# Design review: a nanobody against the bacterial UPF0102 protein A3J42_04385

The starting design is a 122-residue nanobody that lays its framework and CDR2 against a helical face of UPF0102 protein A3J42_04385, while CDR3 reaches across to a neighbouring strand. All structures and outcomes here are computed predictions, and none has been measured.

Target: MTDRKSLGRKGEDIACKALKRDRYKIVEKNYRCRQGEIDIIAEDKGKVLCFVEVKAKSSTGFGLPEEAVTRRKQSKIQAAAFSYIESKGLKSRAMRFDVVSVDLVSLVSRIIKNAFDADM

Starting design: EVKLVESGGGLVQPGGSLRLSCAASGFTGSIITMAWYRQTPGKQRDLVADINTGGSTLYGDSVKGRFTISRDNTKNTVYLQMNSLKPEDTAVYYCTALGRYNGLLRLLRPSWGQGTQVTVSS

Modelled complex:
């Protein structure tokens, strides 16, 4: 009955398709650790490990408005990325934080590479 | 190659203060974010505070108002001033950093090191 999890999965499925179309290789979905979670882990051109946050928006006025990834969320994603790299032994791997913005009504998505870093 | 070395831990009474340091060496790129994490036995690491190049800070809820993170960009060193210490702050404290080299980010602490022990006990 509640569609919140269903909307999240729909947004993630759309994001995965968009990433594959842009020639990312999906490595893992919904990675979780105590400090945070990562929606999608993917490789860009076989070299860069991308930690992807999916931002899905409903156009119904009572959906959450699309927001930039907050400083707190960025820190949680960074902590989760560290946990993932350590657990997989991926030392010194180049990495990137990407966002996929998904409009759940139009089904349009946009990949934003290097969407955030700690340069603020 | 890249080293992060934590120091400054110790045993203090409740209400006391400690100042932790973490120095990064061996990295030729730019260090973007430096952060402190802590871990108590049997639990996963929690973010304590982070600070980016521009000086913007973030604190965990349990330490806000009592701890202050700062950095010296010329020494690639981050500090954690811990005031009004409580027994709940007892943990091993670790630092980590994100660096940028040739336009790409790298995690400069791919595995946890020794950390520095902080013990708050009467």
């Amino acid at each position: 009955m509640t569609d919140r999890k269903s909307l999240g999965r729909k947004g993630e499925d759309i994001a995965c398709k968009a990433l594959k179309r842009d020639r990312y290789k999906i490595v893992e979905k919904n990675y979780r650790c105590r400090q945070g979670e990562i929606d999608i882990i993917a490789e860009d051109k076989g070299k860069v490990l991308c930690f992807v946050e999916v931002k899905a928006k409903s156009s119904t006025g009572f959906g959450l408005p699309e927001e930039a990834v907050t400083r707190r969320k960025q820190s949680k994603i960074q902590a989760a990325a560290f946990s993932y790299i350590e657990s997989k032994g991926l030392k010194s791997r180049a990495m990137r934080f990407d966002v996929v913005s998904v409009d759940l009504v139009s089904l349009v998505s946009r990949i934003i590479k290097n969407a955030f870093d700690a340069d603020m | 190659e890249v080293k992060l070395v934590e120091s400054g831990g110790g045993l203090v009474q409740p209400g006391g203060s400690l100042r932790l340091s973490c120095a990064a060496s061996g990295f030729t790129g730019s260090i973007i974010t430096m952060a402190w994490y802590r871990q108590t036995p049997g639990k996963q690491r929690d973010l304590v505070a982070d600070i980016n190049t521009g000086g913007s800070t973030l604190y965990g809820d349990s330490v806000k108002g009592r701890f202050t993170i700062s950095r010296d960009n010329t020494k690639n060193t981050v500090y954690l001033q811990m005031n009004s210490l409580k027994p709940e702050d007892t943990a091993v404290y670790y630092c980590t950093a994100l660096g940028r080299y040739n336009g790409l980010l790298r995690l400069l602490r791919p595995s946890w090191g020794q950390g520095t022990q902080v013990t708050v006990s009467s």

Numbering is sequential along each chain and follows no antibody scheme. On the helical face, binder Asp50, Asp61 and Arg45 form salt bridges with target Arg71, Arg72 and Glu86 respectively, while binder Leu107 and Trp112 rest against target Phe82. At the strand, binder Leu105 makes a backbone hydrogen bond with target Met95. Binder Ile32, Asn52 and Arg100 meet the target's C-terminal tail.

Step 1. The edit is p.Pro110Leu, and predicted binding is greatly improved over the start. In CDR3, proline only grazes target Glu86, whereas leucine lies against target Ser92. Binder Ile32 also moves from target Ala118 to Met120. A longer side chain on a less constrained backbone may help CDR3 settle against the target loop. This variant becomes the current lead.

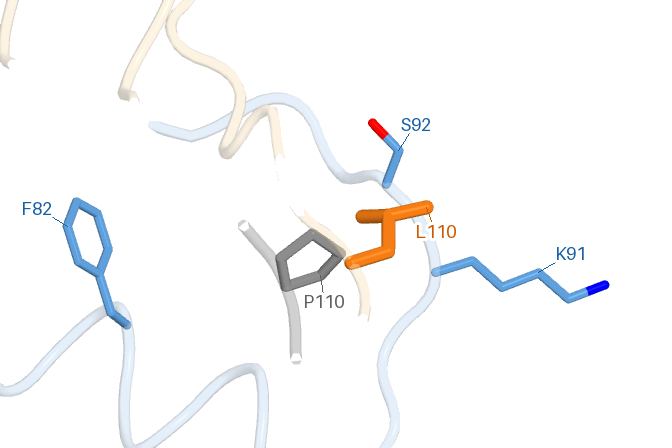
The p.Pro110Leu edit beside target Phe82, Lys91 and Ser92, with the old side chain gray, the new one orange and target residues blue. In every panel, a dashed line is a polar contact in that particular model; the text follows the consensus of the predictions, so the two can differ.

Step 2. For the p.Leu105Asp + p.Arg106Tyr + p.Leu107Trp variant, predicted affinity falls relative to the current lead. The binder shifts, and Asp105 loses leucine's backbone bond to target Met95 and its packing against Met95 and Phe97. Tyr106 meets target Asn114 instead of Ala94, and Trp107 leaves target Phe82 and Ile85 for Val48 and Ala94. A carboxylate probably suits the nonpolar strand surface poorly, but the edits cannot be judged separately. None is kept.

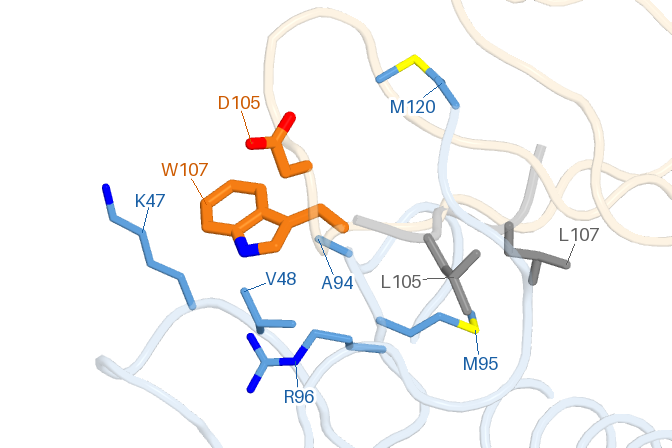
An overlay of p.Leu107Trp and p.Leu105Asp near target Val48, Ala94 and Met95.

Step 3. With p.Leu105Tyr, predicted binding holds about level. Tyrosine preserves the backbone bond to target Met95, still covers Met95 and Phe97, and adds a hydrogen bond to target Asp117. Elsewhere, binder Thr33 gains a bond to target Gln78 while binder Arg45 loses one to target Gln35. The site appears to accept a ring without clear benefit, and the lead retains leucine.

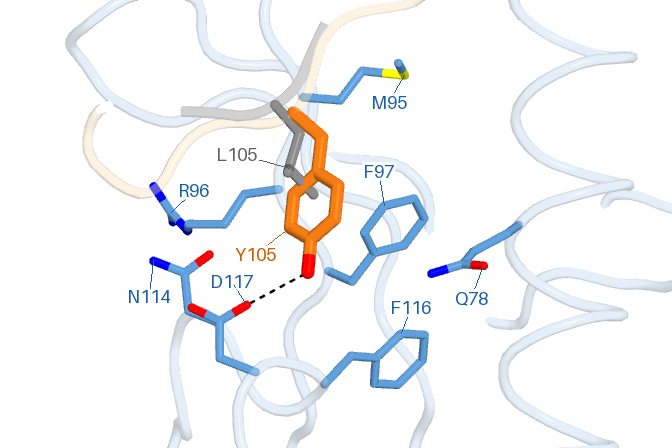
The p.Leu105Tyr edit with target Met95, Phe97 and Asp117.

Step 4. Once p.Thr53Ser + p.Gly54Asp + p.Leu107Glu is in the sequence, affinity is expected to be much lower. In the lead, the two CDR2 residues only brush target Met120, while Leu107 sits against target Phe82 and Ile85. The variant cannot be placed reliably, so its contacts are unknown. Putting a charge on that hydrophobic patch is a plausible cause, though the CDR2 edits may contribute. The set is dropped.

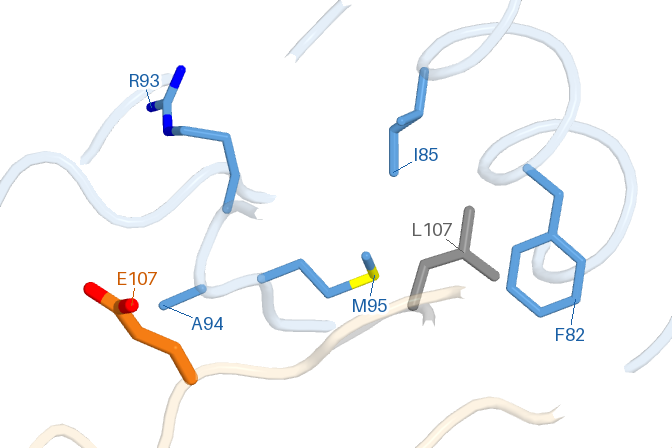
The p.Leu107Glu edit laid onto the earlier pose, near target Phe82, Ile85 and Met95.

Step 5. Carrying p.Leu107Met, the modelled complex appears less stable than the current lead. Methionine leaves target Phe82 and Ile85 for Val48 as the binder repositions, and binder Leu108 now pairs with the backbone of target Met95. Since methionine is also nonpolar, shape seems to matter at position 107 as well as hydrophobicity. Leucine stays.

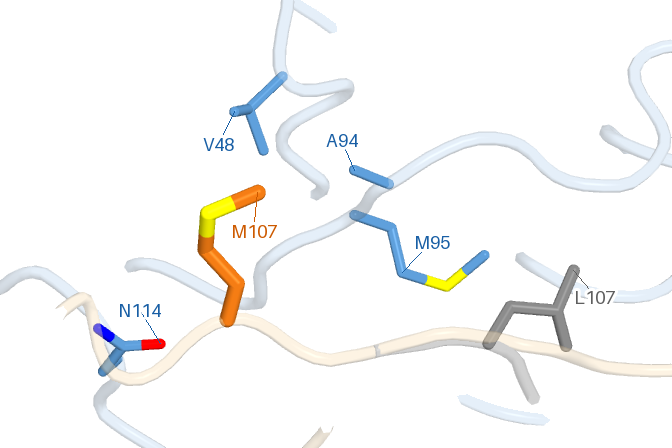
An overlay of p.Leu107Met with target Val48, Ala94 and Met95.

Step 6. The p.Leu104Glu variant is predicted to bind more tightly than the current lead. This CDR3 position keeps its contact with target Ala94 but gives up Val48, and binder Arg106 gains packing against target Arg93. Glutamate forms no salt bridge, and the contacts do not readily explain the gain. The edit is carried forward.

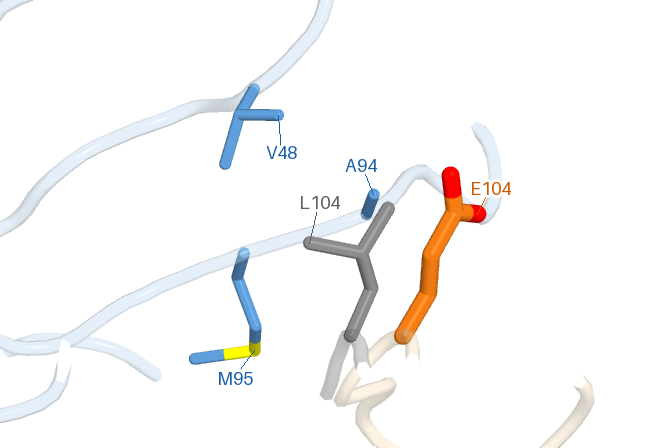
The p.Leu104Glu edit beside target Val48, Ala94 and Met95.

Step 7. The edit is p.Arg106Tyr, and predicted binding is improved over the current lead. Both side chains lie against target Arg93 and Ala94 in the loop leading into the strand. Tyrosine may do better because it offers a broad, neutral surface without setting a positive charge beside the target's arginine. Tyr106 joins the lead.

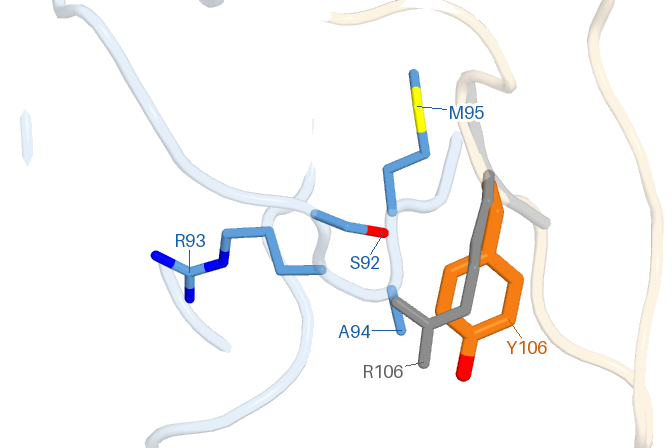
The p.Arg106Tyr edit with target Ser92, Arg93 and Ala94.

Step 8. For the p.Asp50Ile + p.Leu105Phe + p.Tyr106Leu variant, computed affinity falls sharply. In CDR2, Ile50 trades a salt bridge to target Arg71 and a hydrogen bond to target Ser75 for contact with target Ala79. Phe105 holds the strand but loses target Met120, and Leu106 loses target Arg93. The pose also moves, and binder Asp61 parts from target Arg72. With losses in several places, no single edit can be blamed, and the lead stands.

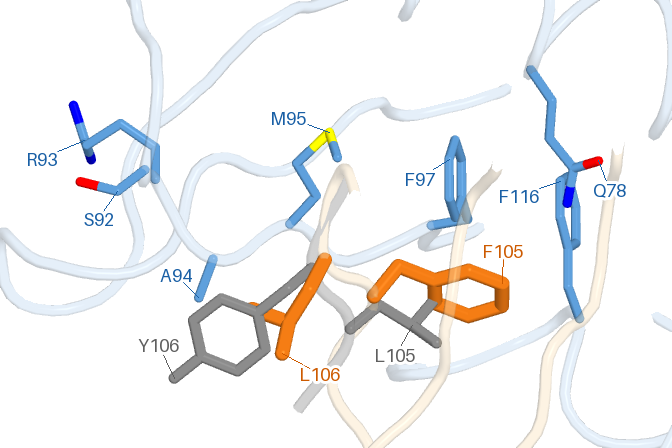
The p.Leu105Phe and p.Tyr106Leu edits near target Arg93, Ala94, Met95 and Phe97.

Step 9. With p.Glu104Leu + p.Leu105Tyr + p.Leu107Phe, predicted binding improves. Leu104 regains target Val48, and Tyr105 bonds to target Asp117 while keeping the strand pairing. Phe107 retains target Phe82 and Ile85 and extends to Ala81 and Met95, bridging helix and strand. Fuller coverage of this nonpolar patch is an attractive explanation, although Phe107 is not tested alone. All three edits are carried forward.

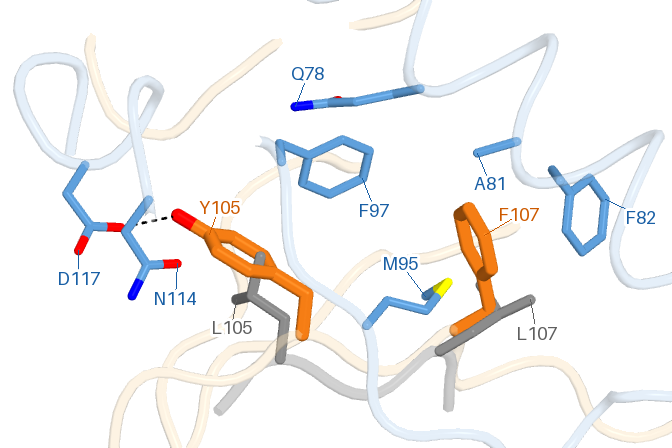
The p.Leu105Tyr and p.Leu107Phe edits among target Ala81, Phe82, Met95 and Asp117.

Step 10. Once p.Arg109Gly is in the sequence, affinity is expected to be about unchanged. Arginine and glycine alike only skim target Phe82, while neighbouring binder Leu110 moves from target Lys91 to Phe82 and Ile85. The side chain at this CDR3 position seems to contribute little. The lead keeps arginine.

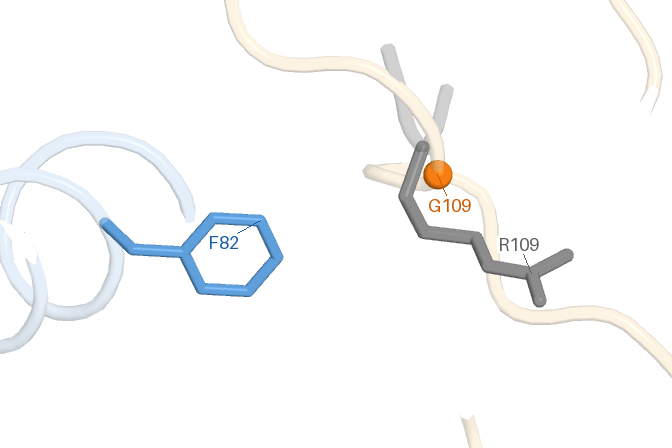
The p.Arg109Gly edit next to target Phe82.

Step 11. Carrying p.Asp50Leu, the modelled complex appears about as stable as the current lead. Aspartate's hydrogen bond to target Ser75 gives way to a glancing contact, and the framework rearranges its contacts with target Arg34 and Gln35. That bond therefore seems dispensable here, perhaps because it barely repays the cost of stripping water from a carboxylate. Asp50 remains.

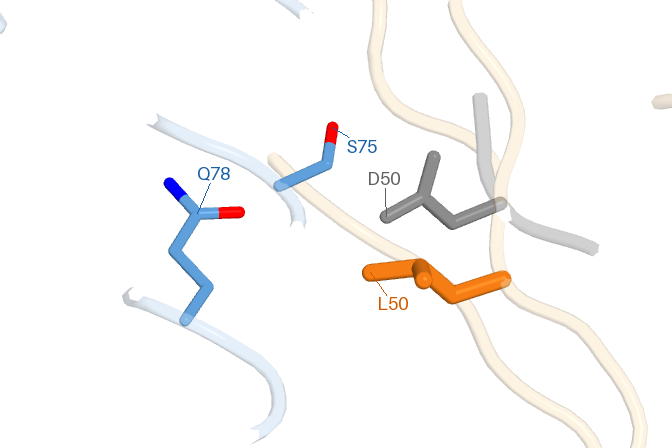
The p.Asp50Leu edit with target Ser75 and Gln78.

Step 12. The p.Gly103Leu + p.Phe107Tyr + p.Leu110Val variant is predicted to bind far less tightly than the current lead. Leu103 loses glycine's backbone bond to target Asn114, Tyr107 leaves the helix patch for target Val48, and Val110 meets target Phe82 and Met95 instead of Lys91. As in step 5, the binder shifts and its Leu108 pairs with target Met95. The added hydroxyl may fit the nonpolar patch badly, or the loop may need glycine's flexibility. These edits are set aside.

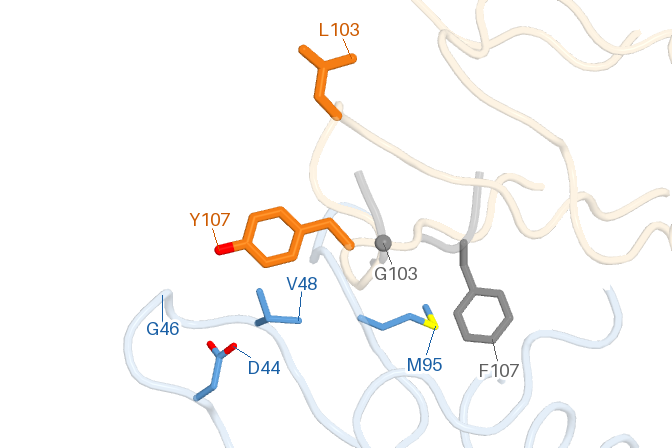
An overlay of p.Phe107Tyr and p.Gly103Leu near target Asp44, Gly46, Val48 and Met95.

Step 13. The edit is p.Thr33Gly, and predicted binding is greatly weakened. This CDR1 threonine hydrogen-bonds to target Gln78, whereas glycine makes no lasting contact. Binder Leu58 and Leu98 also lose their packing against target Arg72 and Phe97 respectively. Threonine probably provides both a polar anchor on the helix and some local rigidity, and it is retained.

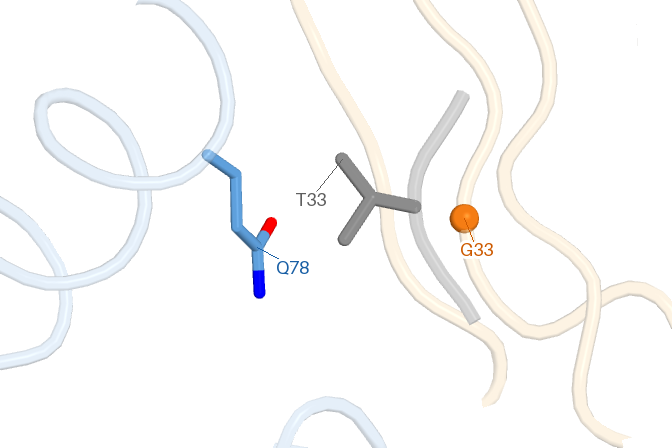
The p.Thr33Gly edit beside target Gln78.

Step 14. For the p.Ile32Lys variant, predicted affinity rises. Either CDR1 side chain rests against target Met120, but with lysine, CDR2 engages the tail more closely. Binder Asn52 gains packing against target Asp119 and Met120, and binder Thr53 pairs its backbone with that of Met120. A positive charge may suit this acidic end of the target, although Lys32 forms no salt bridge. The edit enters the lead.

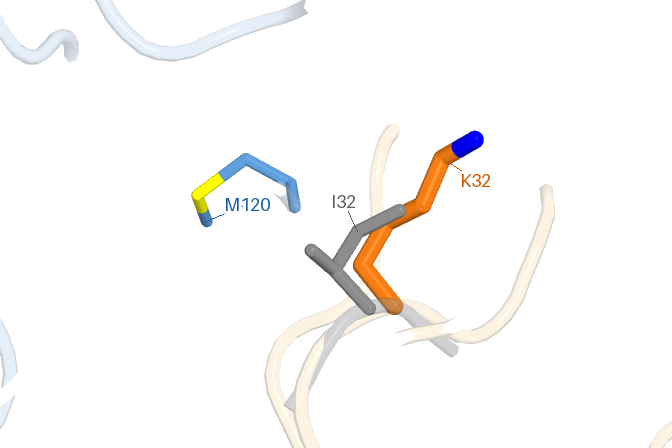
The p.Ile32Lys edit next to target Met120.

Step 15. With p.Leu58Phe, predicted binding stays about the same. In CDR2, leucine touches target Arg71, Arg72 and Ser75, and phenylalanine keeps the latter two. This polar stretch of helix apparently tolerates the larger ring without rewarding it, so leucine stays.

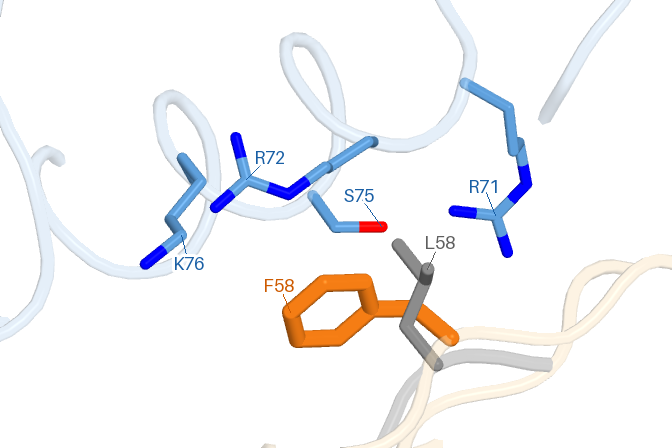
The p.Leu58Phe edit with target Arg71, Arg72, Ser75 and Lys76.

Step 16. Once p.Thr33Ile + p.Asp50Thr + p.Leu98Asn is in the sequence, affinity is expected to be much lower. In the lead, Thr33 bonds to target Gln78, Asp50 engages target Arg71 and Ser75, and Leu98 in CDR3 lies against target Gln78 and Phe97. No dependable arrangement emerges for the variant. Losing the hydroxyl at position 33 would fit step 13, but a polar amide beside target Phe97 could also hurt. The lead is unchanged.

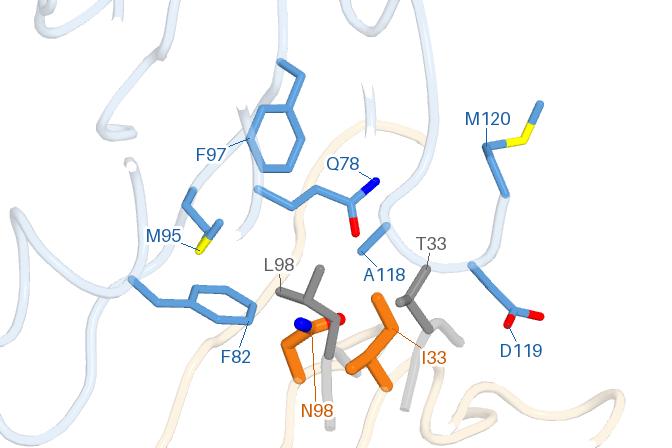
The p.Leu98Asn and p.Thr33Ile edits near target Gln78, Phe82 and Phe97.

Step 17. Carrying p.Tyr105Ile, the modelled complex appears far less stable than the current lead. Isoleucine keeps the strand contacts but loses the hydrogen bond to target Asp117 and the contact with target Met120. Binder Lys32 and Asn52 also let go of Met120. Because leucine matches tyrosine in step 3, the missing hydroxyl is unlikely to be the whole cause. Isoleucine's branching next to the backbone may fit poorly between strand and tail. Tyr105 is kept.

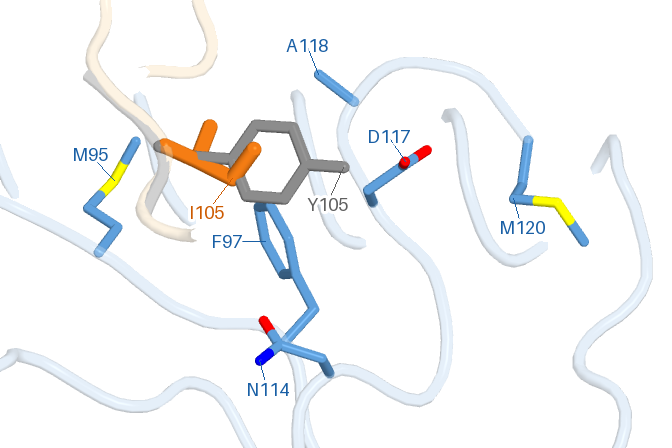
The p.Tyr105Ile edit among target Met95, Phe97, Asp117 and Met120.

Step 18. The p.Thr33Trp + p.Leu58Glu + p.Arg100Gly variant is predicted to bind far less tightly than the current lead. Trp33 still bonds to target Gln78 and adds packing there and at Ala79, while Glu58 keeps leucine's contacts and bonds to the backbone of target Arg72. Gly100 in CDR3, however, loses the salt bridge to target Asp117, and binder Thr53 loses its bonds to target Met120. A looser hold on the tail may outweigh the added helix contacts, though no edit is isolated. The set is not adopted.

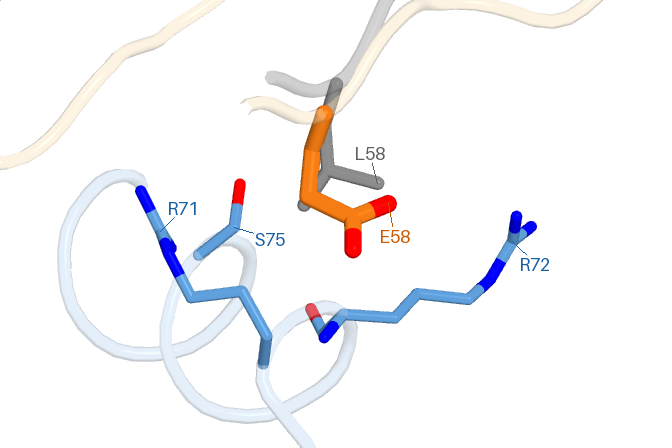
The p.Leu58Glu edit with target Arg71, Arg72 and Ser75.

The best-ranked variant is the lead from step 14, which differs from the start by p.Ile32Lys + p.Leu105Tyr + p.Arg106Tyr + p.Leu107Phe + p.Pro110Leu. Its interface is modelled with confidence, and its predicted binding is far better than that of the start.

Final design: EVKLVESGGGLVQPGGSLRLSCAASGFTGSIKTMAWYRQTPGKQRDLVADINTGGSTLYGDSVKGRFTISRDNTKNTVYLQMNSLKPEDTAVYYCTALGRYNGLYYFLRLSWGQGTQVTVSS

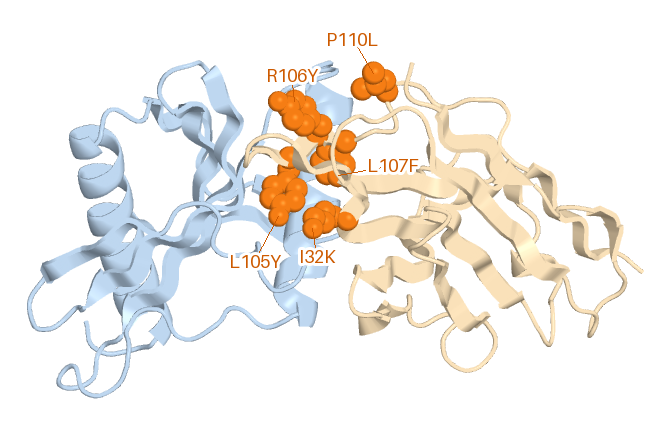
The whole final complex, with the target pale blue, the binder pale orange and the side chains that differ from the start as orange spheres.

Against this target, the predictions favor a CDR3 that pairs with the backbone of target Met95 and covers the nonpolar patch at target Ala81, Phe82 and Ile85. Binder position 107 does this with leucine or, in the best design, phenylalanine. Position 105 suits tyrosine or leucine, position 106 prefers tyrosine to arginine, and position 110 strongly prefers leucine to proline.

Around that core, the favored design has polar anchors: binder Thr33 on target Gln78, and binder Lys32, Asn52, Thr53 and Arg100 along the target's tail. Binder positions 50, 58, 104 and 109 appear more permissive. The predictions argue directly against glycine at 33, isoleucine at 105 and methionine at 107. On the weaker evidence of combined edits, they also discourage acidic residues at 105 or 107, tyrosine or tryptophan at 107, and removing the salt bridge between binder Arg100 and target Asp117.